Engineer: What is the target, and where does the binder sit?

Analyst: It is an ester cyclase from an Anaerolineae bacterium, possibly one domain of it. The site spans helices, strands and loops, with a hydrophobic patch flanked by charged residues. All structures and binding effects here are computed, not measured.

Engineer: The target sequence is: MTIDQHKIIVERLFKKLWLQGDLAVVDEWVAADYVLHSSLFPADCWGLKQAVTLLRDAFPAFGGRVDDVIAAGDRVACRWIRYSLHDGEFMDVAATGREVTIKGMTIYRLDHHKVVEEWLEIDLFDLMRQIGAISLPE

The starting minibinder, 65 residues long, is: MSLRELLREKMRERGLLDEDEEFYESEYVYALKKYAARALRRDPDLSDEEIAERFVDIVERFMNR

Predicted starting complex, target first:
Amino acid sequence: MTIDQHKIIVERLFKKLWLQGDLAVVDEWVAADYVLHSSLFPADCWGLKQAVTLLRDAFPAFGGRVDDVIAAGDRVACRWIRYSLHDGEFMDVAATGREVTIKGMTIYRLDHHKVVEEWLEIDLFDLMRQIGAISLPE
Amino acid sequence: MSLRELLREKMRERGLLDEDEEFYESEYVYALKKYAARALRRDPDLSDEEIAERFVDIVERFMNR
Repeated sequence: MTIDQHKIIVERLFKKLWLQGDLAVVDEWVAADYVLHSSLFPADCWGLKQAVTLLRDAFPAFGGRVDDVIAAGDRVACRWIRYSLHDGEFMDVAATGREVTIKGMTIYRLDHHKVVEEWLEIDLFDLMRQIGAISLPE
Repeated sequence: MSLRELLREKMRERGLLDEDEEFYESEYVYALKKYAARALRRDPDLSDEEIAERFVDIVERFMNR
């Protein structure tokens, strides 16, 4: 695959799946034996759909961007930012209405234009700090 | 005018709509529904016009980041 093909897949997943919540994208672009590596979500396609739904329910998206797309072999990595309001319950914290910036990094493993494996790292400490659930010492 | 139509109008007035209008409609409509529900719980007298105006202010702030 070319760099352009990697970038198209990553940006489409970010926009249509993660921001817009179009779960049909999972059936189309994610392999049935897909594995998700994350701290928060089950490791399969069902877990991916739950992750998308949960994040979107708590943090409706106001856009975002994918930066630093780096491809090597069958892997593509990206650094991403999601802009949201805290408008639903998240980890026992009721909606605060706060404007948040959710940041993370993701590595995808691709096979025949489908995602077969994903490593998802969300800066959850920073997110929990932004919604007031975690305070730094003075 | 519906809240969705007000949102689209106000986004257009501010030049915030782009070629990917499908993204803006689907995602912002979802976010707007949740925002409006919370805003009305805090102040039941808010008009749809004011809700849409406040929401578009937020969209604009994010687009300027």

How do they meet?

Analyst: The binder's third and fourth helices gather Y28, A31, F55, I58, V59 and F62 around the target's F62, with salt bridges around the edges. Each variant is compared with its parent, the best design so far.

Engineer: Weaker or stronger: the binder with L to M at position 3 and F to L at position 62?

Analyst: Much weaker, by prediction. Position 3 has no lasting target contact either way. The binder's F62 lies against the target's F62, Y83, S84 and E99, and leucine loses S84. It may cover this surface less well than a ring, though the edits aren't separated.

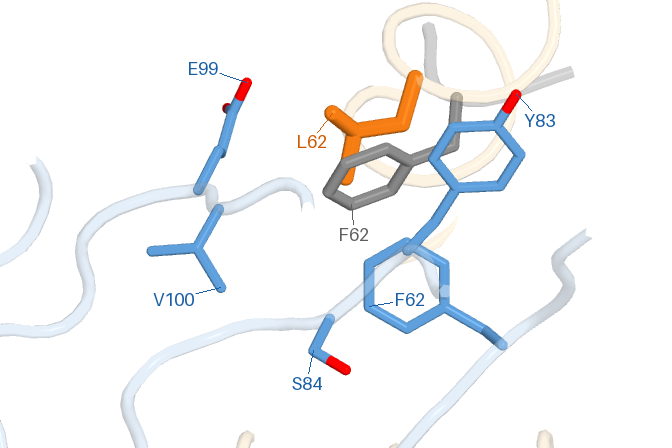
F to L at position 62 near target F62, Y83, S84 and E99, with the old side chain gray, the new orange and target residues blue. Throughout, dashed lines are the polar contacts of just the one model drawn; the text follows the consensus of the predictions, so the two can differ.

Engineer: Does S to A at position 26 give better affinity than the parent has?

Analyst: No, predicted affinity is about equal. This loop serine only grazes the target's Q20 and R56, and alanine still brushes R56. The hydroxyl seems to contribute little, and the parent stays.

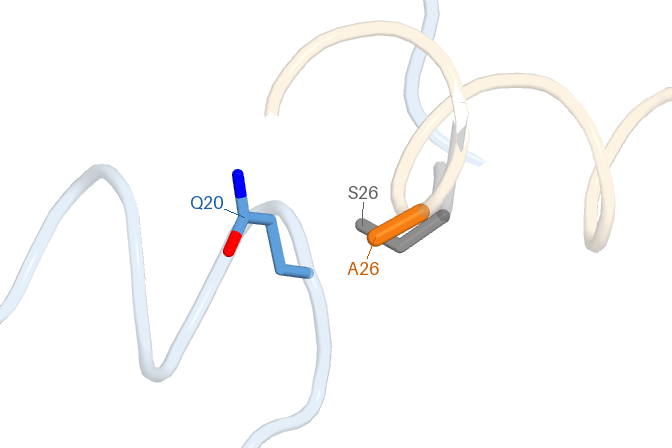
S to A at position 26, with target Q20.

Engineer: How would the binder fare with I to V at position 58 and M to Q at position 63?

Analyst: Likely better, by prediction, and this becomes the parent. In helix 4, the smaller valine keeps isoleucine's contacts with the target's F62 and L85, while position 63 has none before or after. Elsewhere, binder F23, S26 and E27 gain contacts with target F62, Q20 and L19, respectively. The binder may settle differently, but neither edit can be credited alone.

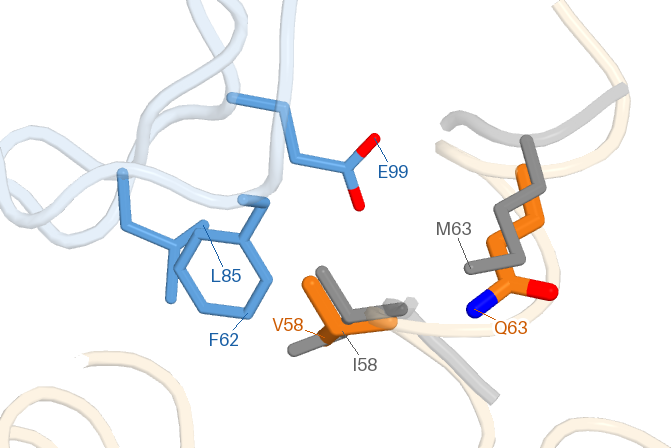
I to V at position 58 and M to Q at position 63, with target F62, L85 and E99.

Engineer: What affinity change is expected from R to K at position 38 and F to Q at position 55?

Analyst: A large predicted decrease, with no reliable placement on the target. The binder's R38 forms a salt bridge with target D87 and touches G97, while its F55 presses on target F62. Lysine has less reach and glutamine puts a polar group in the hydrophobic cluster, so either could be responsible.

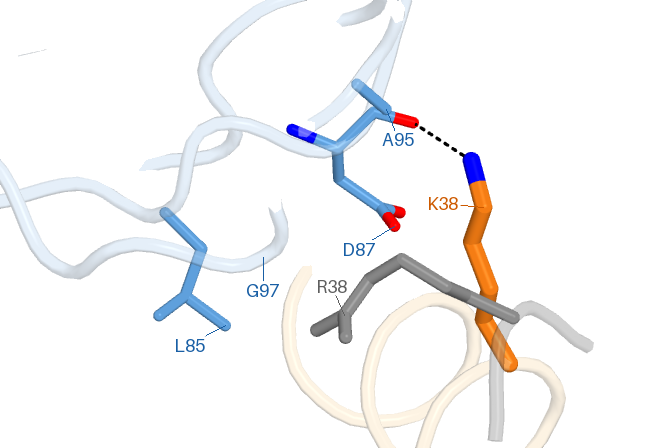
R to K at position 38, with target L85, D87, A95 and G97.

Engineer: Should F to I at position 23 with A to V at position 31 be avoided?

Analyst: Yes, predicted binding drops sharply, and the binding mode becomes uncertain. The binder's F23, in helix 2, spans the target's K15, L19, Q20 and F62, and its A31, in helix 3, sits against that F62. Losing the broad ring or crowding the alanine's space could each explain it.

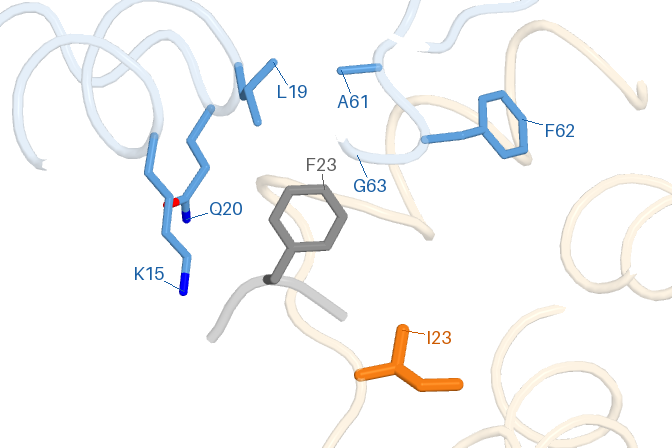
F to I at position 23, laid onto the parent's pose, with target K15, L19, Q20 and F62.

Engineer: Does A to E at position 31 alone show enhanced affinity over the parent?

Analyst: No, predicted affinity is greatly diminished, with no dependable pose. Glutamate probably forces both bulk and charge against the target's F62, where a methyl group fits.

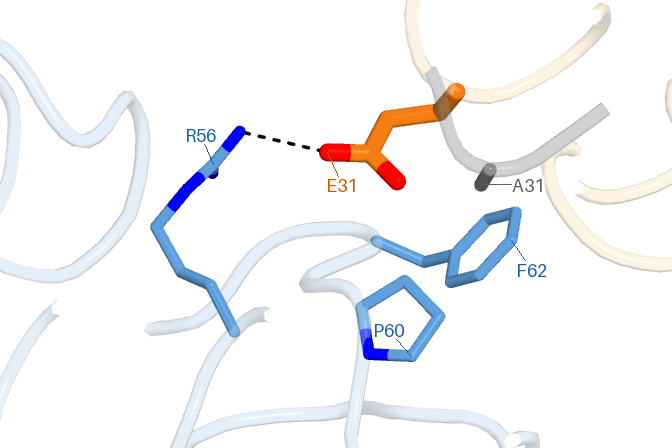
A to E at position 31, with target R56, P60 and F62.

Engineer: Weaker or stronger with K to E at position 33?

Analyst: Weaker, as modelled. Neither side chain holds a target contact from this helix 3 position, so direct contacts don't explain it. The parent's recent gains at F23, S26 and E27 disappear, suggesting an indirect effect of the charge reversal.

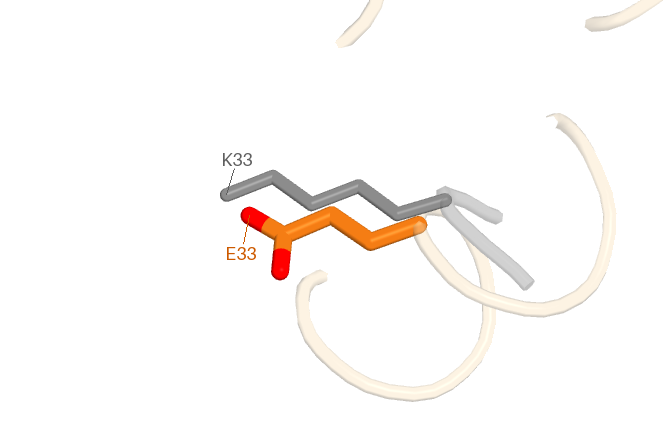
K to E at position 33, with no target residue close enough to draw.

Engineer: Does R to H at position 65 improve affinity?

Analyst: No, it is predicted to be about equal. The binder's terminal arginine touches target Y83, pairs with E99 and hydrogen-bonds to T101. Histidine keeps only Y83, so those polar links, perhaps exposed to water, appear dispensable. The parent is retained.

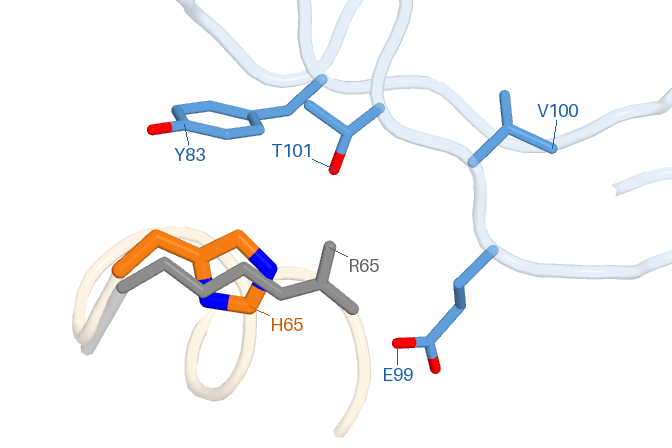
R to H at position 65, with target Y83, E99 and T101.

Engineer: How would the binder fare with Y to K at position 30?

Analyst: Likely far worse than the parent, by prediction. This helix 3 tyrosine rests on the target's R56 and P60, whereas lysine finds no stable partner. Two salt bridges from helix 2 also go. A flexible positive side chain is probably a poor substitute for a ring beside arginine.

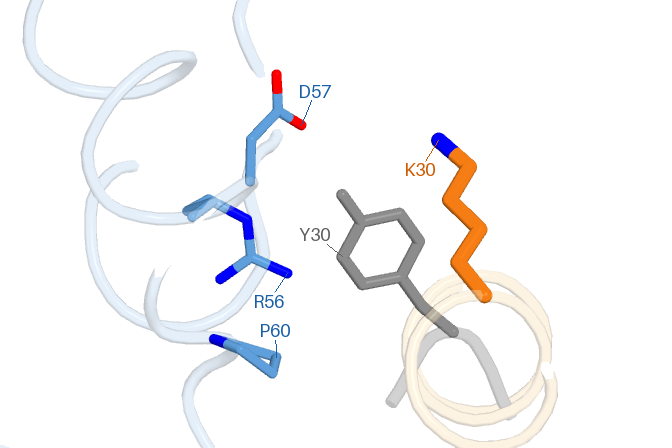
Y to K at position 30, with target R56, D57 and P60.

Engineer: What is the expected change for E to Q at position 22?

Analyst: A decrease in predicted affinity. This helix 2 glutamate forms a salt bridge with the target's K16. Glutamine, similar in size but neutral, makes no steady contact, which suggests the charge matters.

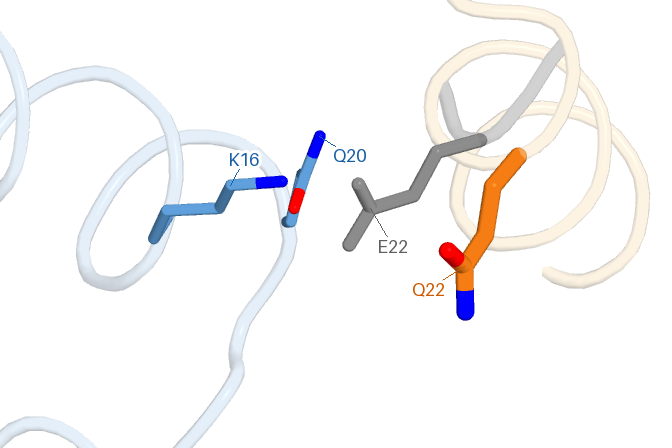
E to Q at position 22, with target K16 and Q20.

Engineer: Should A to G at position 31 with R to P at position 61 be avoided?

Analyst: Yes, modelled binding falls steeply, and no convincing complex emerges. Glycine removes the methyl touching target F62, and proline removes helix 4's salt bridge from position 61 to target E99. Both also tend to destabilize helices, so the blame can't be assigned.

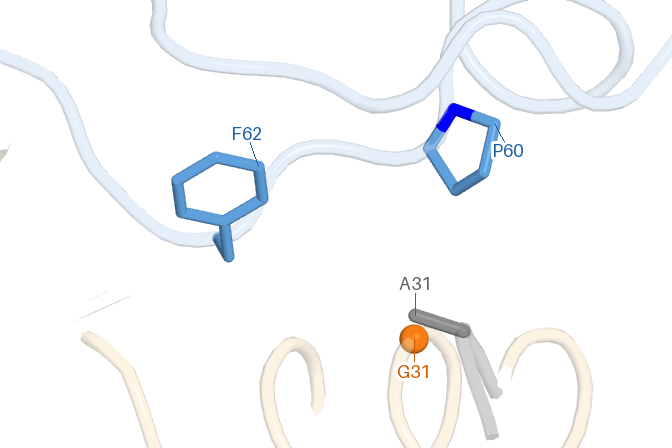
A to G at position 31, with target P60 and F62.

Engineer: Does D to N at position 20 with F to Y at position 62 enhance affinity?

Analyst: No, it is greatly diminished in the prediction. Asparagine loses the salt bridge to target K15, although binder E27 picks it up. Tyrosine adds a hydrogen bond to target E99 but, like leucine, loses S84. Its hydroxyl may displace the ring, though the edit at 20 could contribute too.

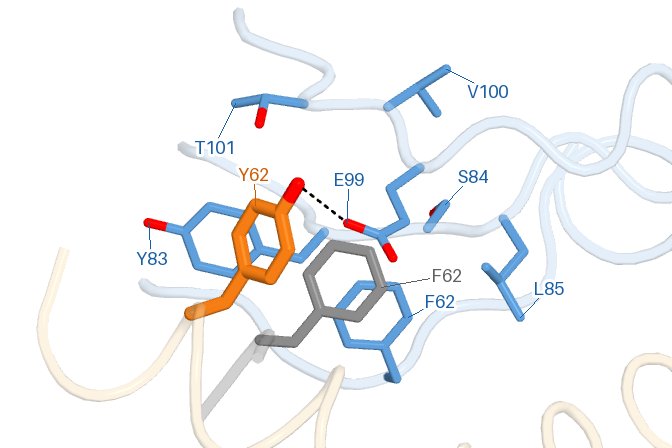
F to Y at position 62, with target F62, Y83, S84 and E99.

Engineer: Weaker or stronger with E to K at position 27 and V to Y at position 58?

Analyst: Predicted to be much weaker, without a trustworthy pose. The binder's E27 touches target L19 and Q20 and pairs with R56, which lysine would tend to repel. Tyrosine may also overfill valine's space against target F62 and L85. Either could suffice.

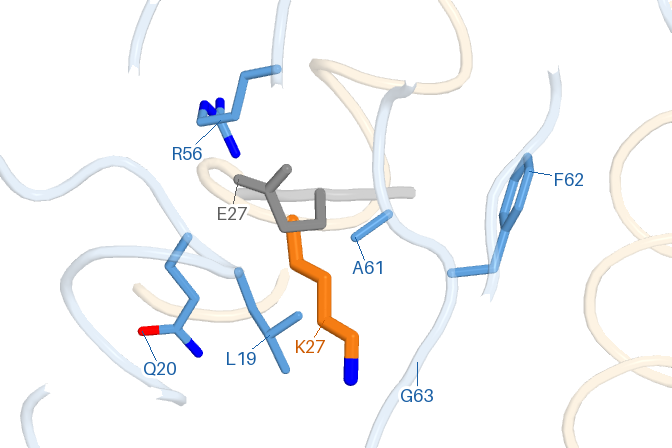
E to K at position 27, with target L19, Q20 and R56.

Engineer: Does A to S at position 31 give better affinity?

Analyst: No, predicted affinity is poorer. Serine still touches target F62 and adds a hydrogen bond to the backbone of A61, but binder E22 and F23 lose contacts. Even a small polar group seems less suited here than a methyl.

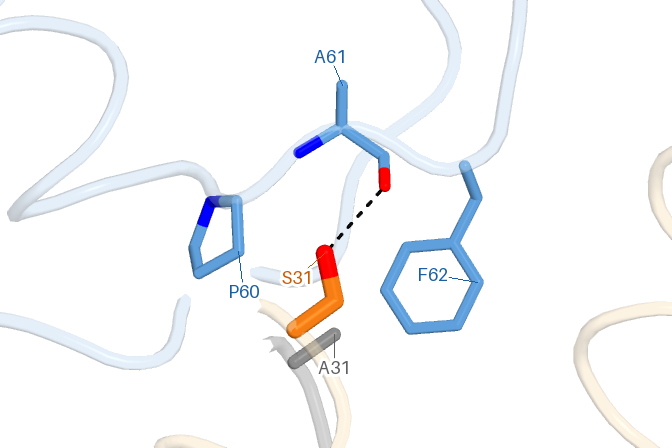
A to S at position 31, with target P60, A61 and F62.

Engineer: How would the binder fare with E to N at position 22?

Analyst: Likely worse, as computed. Like glutamine, asparagine gives up the salt bridge to target K16, and binder D20 also loses K15. Both neutral replacements point to a useful negative charge in this parent.

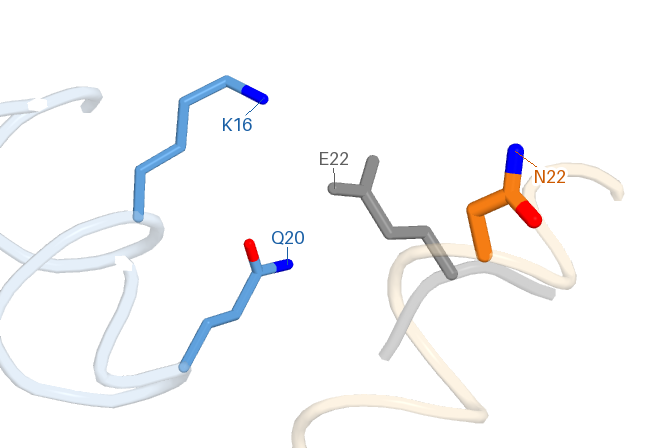
E to N at position 22, with target K16 and Q20.

Engineer: What change is expected for Y to H at position 30?

Analyst: An increase in predicted affinity, so the edit is kept. Histidine gives up target P60 but stays against R56 and hydrogen-bonds to its backbone. Binder E27 gains target K15, A61 and the backbone of G63, while D20 and E22 lose their salt bridges. A compact polar ring may allow a better fit around helix 3.

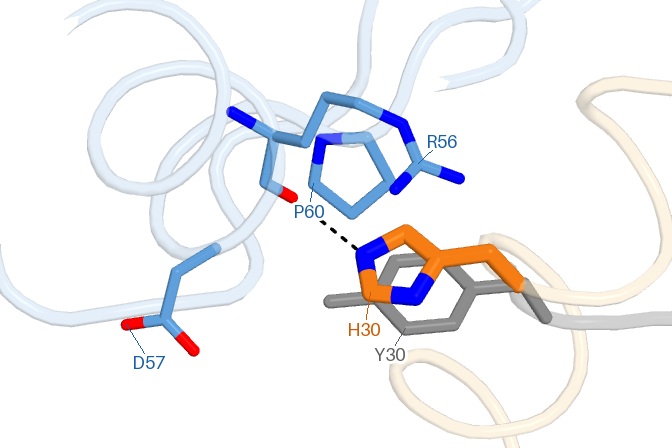
Y to H at position 30, with target R56, D57 and P60.

Engineer: Which design is best overall?

Analyst: That one, carrying Y to H at position 30, I to V at position 58 and M to Q at position 63. It is predicted to bind far better than the start, with a confidently modelled interface.

Its sequence is: MSLRELLREKMRERGLLDEDEEFYESEYVHALKKYAARALRRDPDLSDEEIAERFVDVVERFQNR

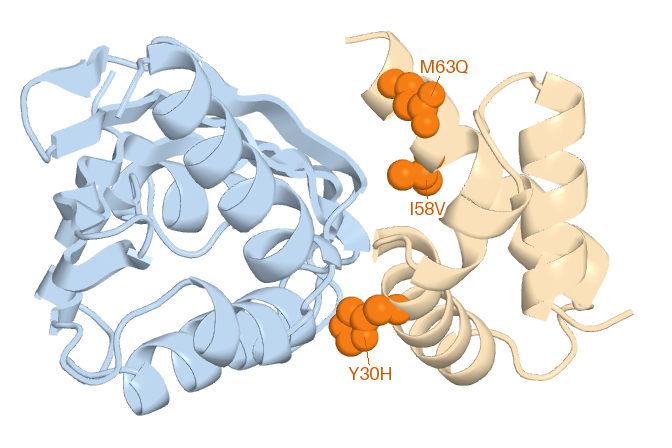
The final complex, with the target pale blue, the binder pale orange and side chains that differ from the start as orange spheres.

Engineer: What does this target want from a binder?

Analyst: The predictions favor a close hydrophobic enclosure of the target's F62, built from binder Y28, A31, F55, V58, V59 and F62. Position 31 does best as alanine, and position 30 as a ring against target R56, preferably histidine. The support for F55, V58 and F62 comes only from paired edits.

Around that core, they favor acidic side chains facing target K15 and K16, finally supplied by binder E27 and E25. Basic ones face the acids: binder K34 at target D57, R38 at D87 and R61 at E99. Positions 26 and 65 tolerate the replacements tried.

They disfavor bulk or polarity at 31, lysine at 30, glutamate at 33 and, at least alongside Y30, a neutral amide at 22. An extra hydrogen bond is no guarantee of better predicted binding if the surrounding fit suffers.